Ecotin, here from Thiothrix, belongs to a family of bacterial serine protease inhibitors. The site in question combines strands with neighbouring loops, and offers aromatic and other nonpolar side chains alongside several charged ones.

The target sequence: MSALKLMSASFFVAATTAILPITQAASPPAVQPPGPVDMSVTMKPFPKPHPNDNRLVIRLPKRQNEATLLVRVTPGKHTQVDCNTRAYSGELETKTAQGWGYDFYVLRTDGKAMSTMMACPPNSSQMRFVPVTSAQQTLTYNSRMPLVYYVPKGFTVNYEVFVPQHRGTAKPE

The starting design, a helical minibinder of 75 residues: GDFLKAIDRVFAPFLSKEKRRRLREVLKDLPPDEQEFLKTFLGSAPPGQRRRRFERFLRSRFKGEELRDALAILQ

The binder's helix 3 lies against ecotin's Trp100, Tyr102 and Met145 and reaches Lys44 and Arg144, while helix 4 meets the stretch from Gly99 to Asp103. Structures and outcomes alike are computed, so a prediction, not an experiment, judges each design. Every design is made from the best one so far, called the template, and compared with it.

What happens on changing the binder's glutamate 34 to proline? The design comes out far behind in the prediction. In the template, Glu34 of helix 3 rests against ecotin's Trp100; with proline, the binder cannot be placed reliably. Proline restricts the backbone and lacks an amide hydrogen, which this particular template may accommodate poorly.

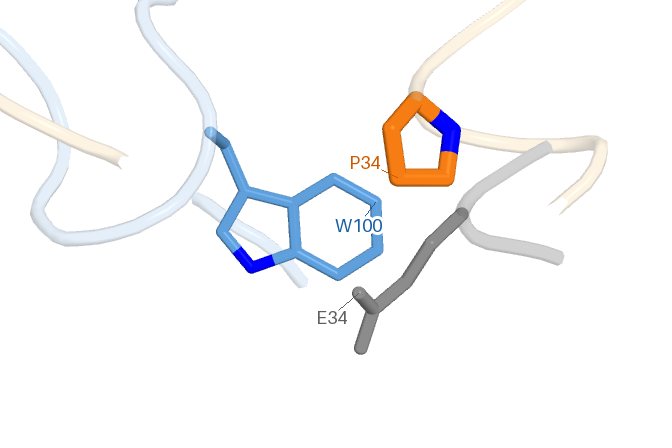
Glutamate 34 to proline beside ecotin's Trp100, with the old side chain in gray, the new one in orange and the target in blue. Dashes in these pictures mark polar contacts in a single prediction; the text goes by what most predictions agree on, which may be fewer bonds.

How about serine 44 to threonine, farther along helix 3? This is a much poorer predicted binder. Ser44 hydrogen-bonds to ecotin's Asn142 and sits against Arg144, whereas the variant has no dependable docked structure. Threonine keeps a hydroxyl, so its extra methyl group may be the difficulty, crowding the loop or suiting the helix less well.

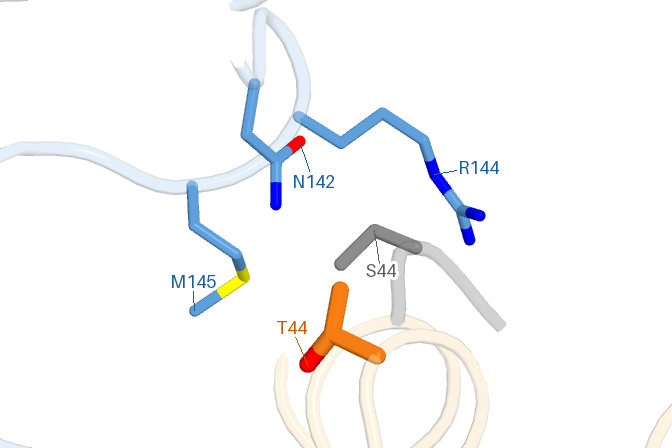
Serine 44 to threonine, with ecotin's Asn142, Arg144 and Met145.

What does serine 44 to asparagine do? It underperforms badly in silico. Asparagine could in principle hydrogen-bond to ecotin's Asn142 as serine does, but no convincing complex emerges. Polarity alone seems insufficient, perhaps because there is little room here.

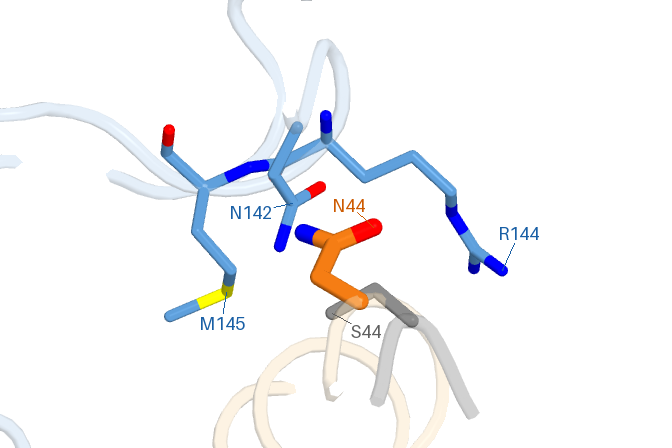
Serine 44 to asparagine, overlaid on the template's pose near ecotin's Asn142, Arg144 and Met145.

How does serine 44 to leucine fare together with arginine 68 to lysine? The pair falls far behind in the prediction. Leucine cannot make serine's side-chain hydrogen bond to ecotin's Asn142, and the binder's position becomes uncertain. Arg68, in helix 5, has no lasting contact with the target, so leucine is the likelier cause, though the two changes are not separated.

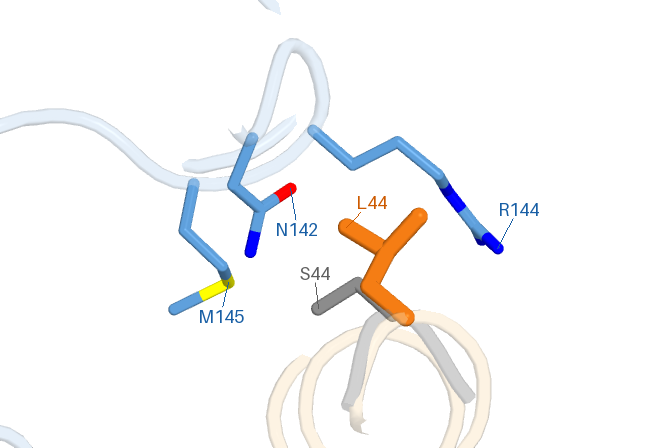
Serine 44 to leucine, overlaid on the template's pose near ecotin's Asn142, Arg144 and Met145.

In helix 4, what comes of serine 60 to threonine? The prediction is essentially unchanged. Both residues hydrogen-bond with the backbone of ecotin's Gly99, Trp100 and Gly101. Threonine adds packing against Gly101 and Gln98, and the binder's Arg56 gains a hydrogen bond to ecotin's Thr96. These additions bring no clear benefit, so the starting design remains the template.

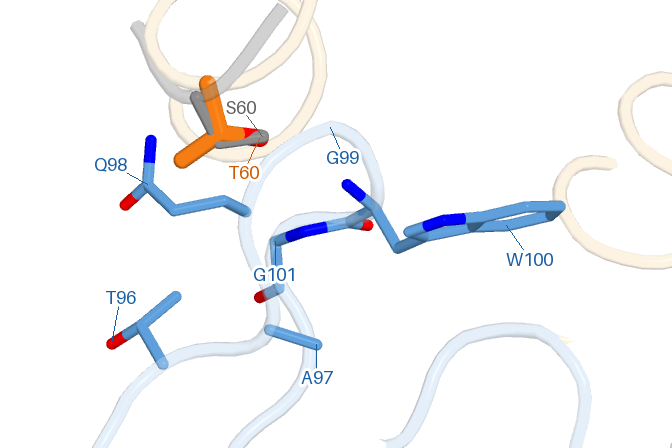
Serine 60 to threonine, alongside ecotin's Thr96 through Gly101.

What about aspartate 33 to leucine? The result is a far poorer predicted binder. Asp33, early in helix 3, forms a salt bridge with ecotin's Lys44, and the leucine design finds no trustworthy placement. A plausible reading is that the positive lysine needs a negative partner, which a hydrocarbon side chain cannot supply.

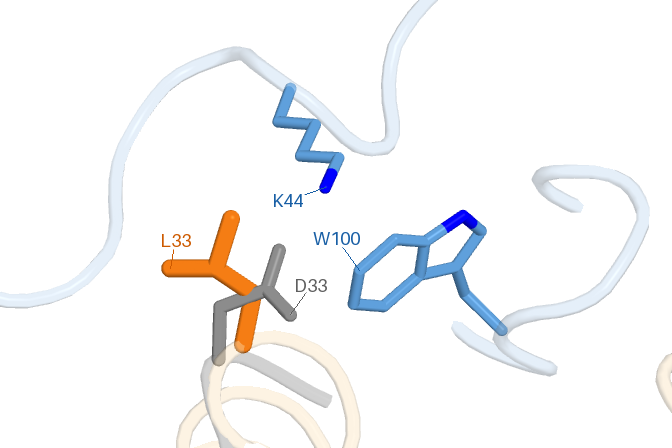
Aspartate 33 to leucine, overlaid on the template's pose near ecotin's Lys44 and Trp100.

Where does phenylalanine 41 to methionine land? It outperforms the template in silico by a wide margin. Phe41, in helix 3, touches ecotin's Gly101, Tyr102 and Met145, and methionine keeps the contacts with Tyr102 and Met145. With no new partner to explain the gain, the likely reason is fit: a flexible chain may settle where a rigid ring sits awkwardly. This design becomes the template.

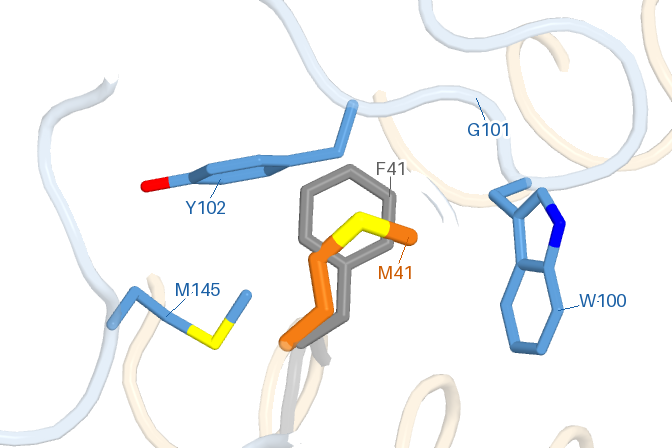
Phenylalanine 41 to methionine, with ecotin's Trp100, Gly101, Tyr102 and Met145.

What follows from glycine 43 to glutamate? The design comes out ahead in the prediction. Gly43 only grazes ecotin's Arg144, while glutamate forms a salt bridge with it. The binder's Arg56 also meets ecotin's Thr96, and the binder's Lys39 ends up near the similarly charged Arg144. The new charge pair probably outweighs that repulsion, and replacing glycine may also steady helix 3. Glu43 joins Met41 in the template.

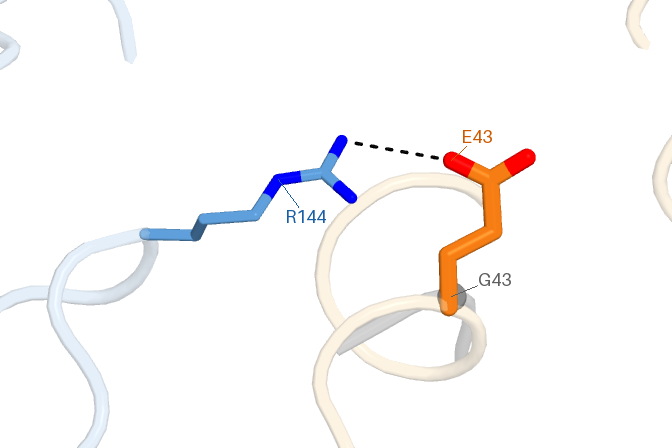
Glycine 43 to glutamate, next to ecotin's Arg144.

How does the template take phenylalanine 37 to tyrosine? It becomes a much poorer predicted binder. Phe37 nestles among ecotin's Val41, Pro45, Trp100, Tyr102 and Met145, and with tyrosine the complex is no longer predicted with confidence. The only addition is a hydroxyl, which may be too bulky or too polar for this largely nonpolar pocket.

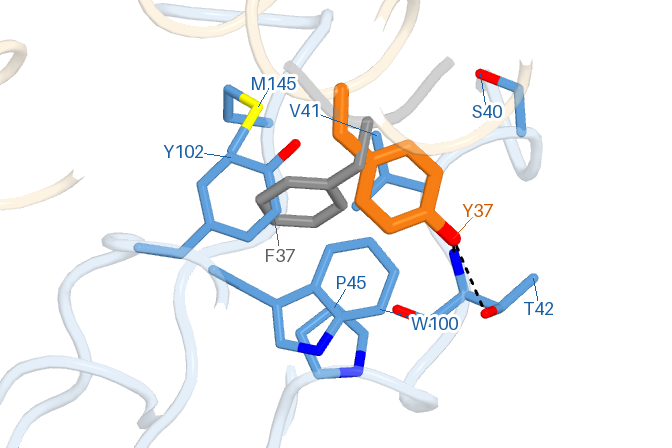
Phenylalanine 37 to tyrosine, among ecotin residues including Val41, Pro45, Trp100, Tyr102 and Met145.

What if glutamate 34 to proline is paired with alanine 72 to serine? The design runs level with the template in silico, and neither change is kept. Pro34 leans on ecotin's Trp100 as glutamate does, while position 72, in helix 5, stays off the interface. Other contacts shift: the binder's Asp33 gains packing against Lys44 and Trp100, its Arg61 hydrogen-bonds to the Gly99 backbone, and its Arg56 loses packing against Thr96 and Gly101. Proline's cost therefore depends on context. Met41 and Glu43 may cushion it, but a role for Ser72 cannot be excluded.

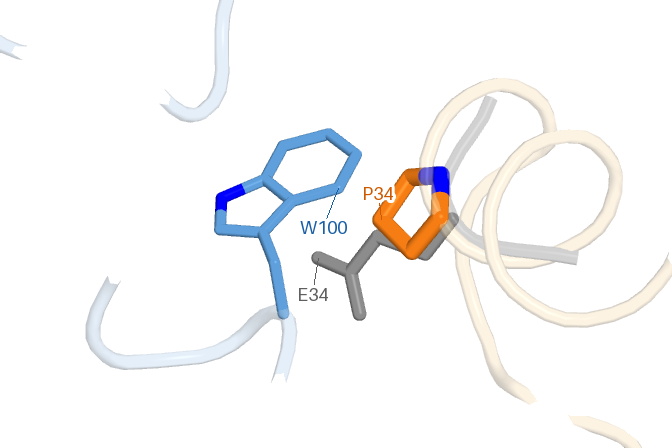
Glutamate 34 to proline, shown with ecotin's Trp100.

What is the effect of valine 10 to leucine plus phenylalanine 54 to methionine? Together they make a better predicted binder. Neither position, in helices 1 and 4 respectively, holds a consistent contact with the target before or after. Elsewhere, the binder's Met41 reaches ecotin's Gly101, Lys39 is no longer close to ecotin's Arg144, and Ser60 loses its packing against Gly99. Repacking within the binder may adjust how its helices meet the site, though neither change can be credited alone. Both enter the template.

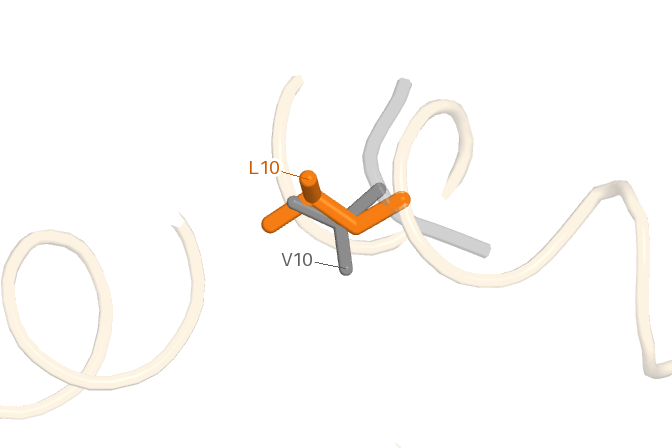
Valine 10 to leucine, with no ecotin residue near enough to be drawn.

Does changing glutamate 43 to aspartate matter? The predicted outcome is about the same. The shorter side chain preserves the salt bridge to ecotin's Arg144 and also lies against that residue. Negative charge appears to count for more than length here. The template keeps Glu43.

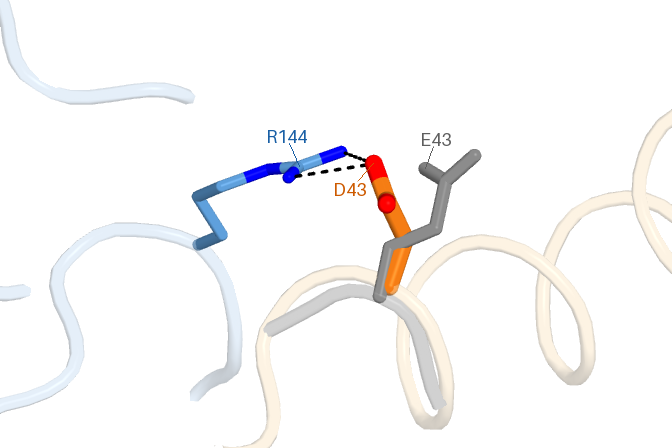
Glutamate 43 to aspartate, next to ecotin's Arg144.

And threonine 40 to isoleucine? It ties with the template in the prediction. Thr40, in helix 3, contacts ecotin's Arg144 and Met145, and isoleucine extends that to Val41. The hydroxyl seems dispensable, yet the added nonpolar surface earns no clear gain, so threonine stays.

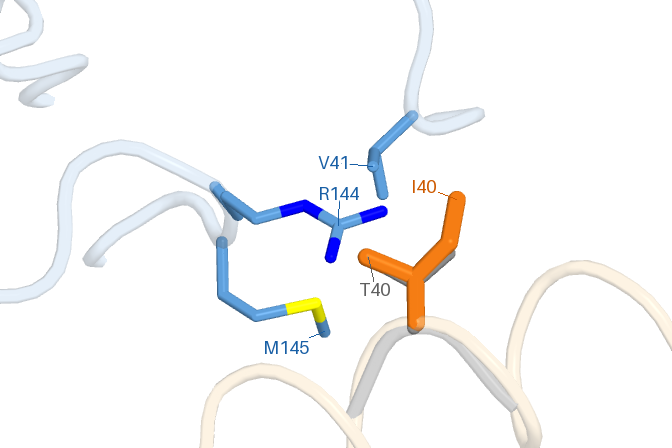
Threonine 40 to isoleucine, with ecotin's Val41, Arg144 and Met145.

How do aspartate 33 to glutamate and glutamate 43 to aspartate perform together? They make no appreciable difference in silico. Glu33 retains the salt bridge to ecotin's Lys44 and adds packing against it and Thr42, while Asp43 pairs with Arg144. Both charge pairs survive, which probably explains the tolerance. The template is unchanged.

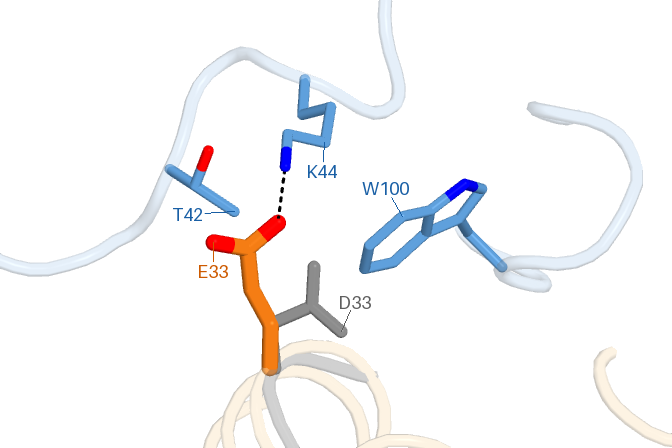
Aspartate 33 to glutamate, with ecotin's Thr42, Lys44 and Trp100.

What about aspartate 33 to threonine combined with phenylalanine 37 to serine? This design underperforms heavily in silico. It removes both the charge facing ecotin's Lys44 and the ring occupying the nonpolar pocket, and no reliable complex is predicted. Either loss could be enough, given the earlier results at these positions, but their shares are unknown.

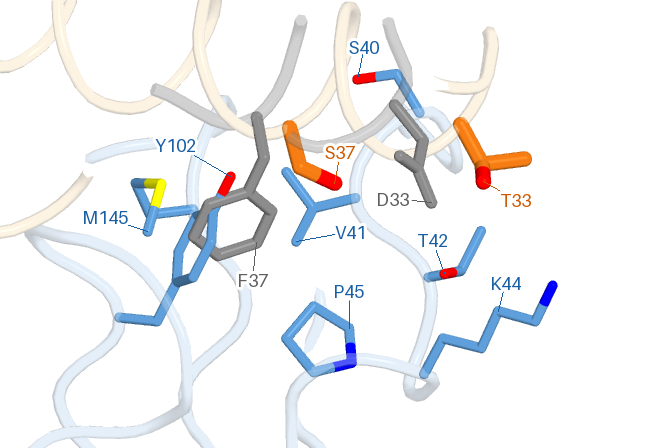
Phenylalanine 37 to serine and aspartate 33 to threonine, with ecotin residues including Val41, Lys44, Pro45, Tyr102 and Met145.

The best design overall thus carries valine 10 to leucine, phenylalanine 41 to methionine, glycine 43 to glutamate and phenylalanine 54 to methionine. It is a far better predicted binder than the start, with a confidently modelled interface.

Its sequence: GDFLKAIDRLFAPFLSKEKRRRLREVLKDLPPDEQEFLKTMLESAPPGQRRRRMERFLRSRFKGEELRDALAILQ

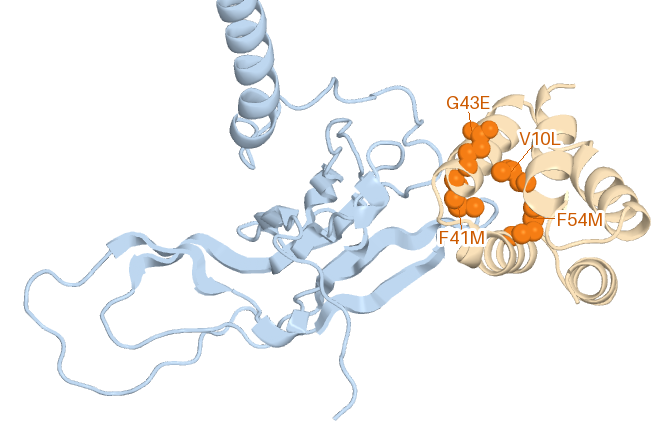
The final complex, with ecotin in pale blue, the binder in pale orange and side chains that differ from the start as orange spheres.

Against this target, the predictions favor a nonpolar centre on helix 3 flanked by negative charges. Phenylalanine at binder position 37 and flexible methionine at 41 cover the patch around ecotin's Tyr102 and Met145. Aspartate or glutamate at 33 and 43 pairs with ecotin's Lys44 and Arg144, and a small serine at 44 suits Asn142. Position 40 accepts threonine or isoleucine.

On helix 4, the favored designs have serine or threonine at 60 to engage the target's backbone. They also retain Arg56 against ecotin's Asp103 and Phe57 against Trp100, though neither is varied here. Away from the interface, Leu10 and Met54 are favored as a pair. The predictions argue against enlarging Ser44, removing the charge at 33 or putting a polar group at 37, and they advise caution with proline at 34, whose cost depends on the rest of the binder.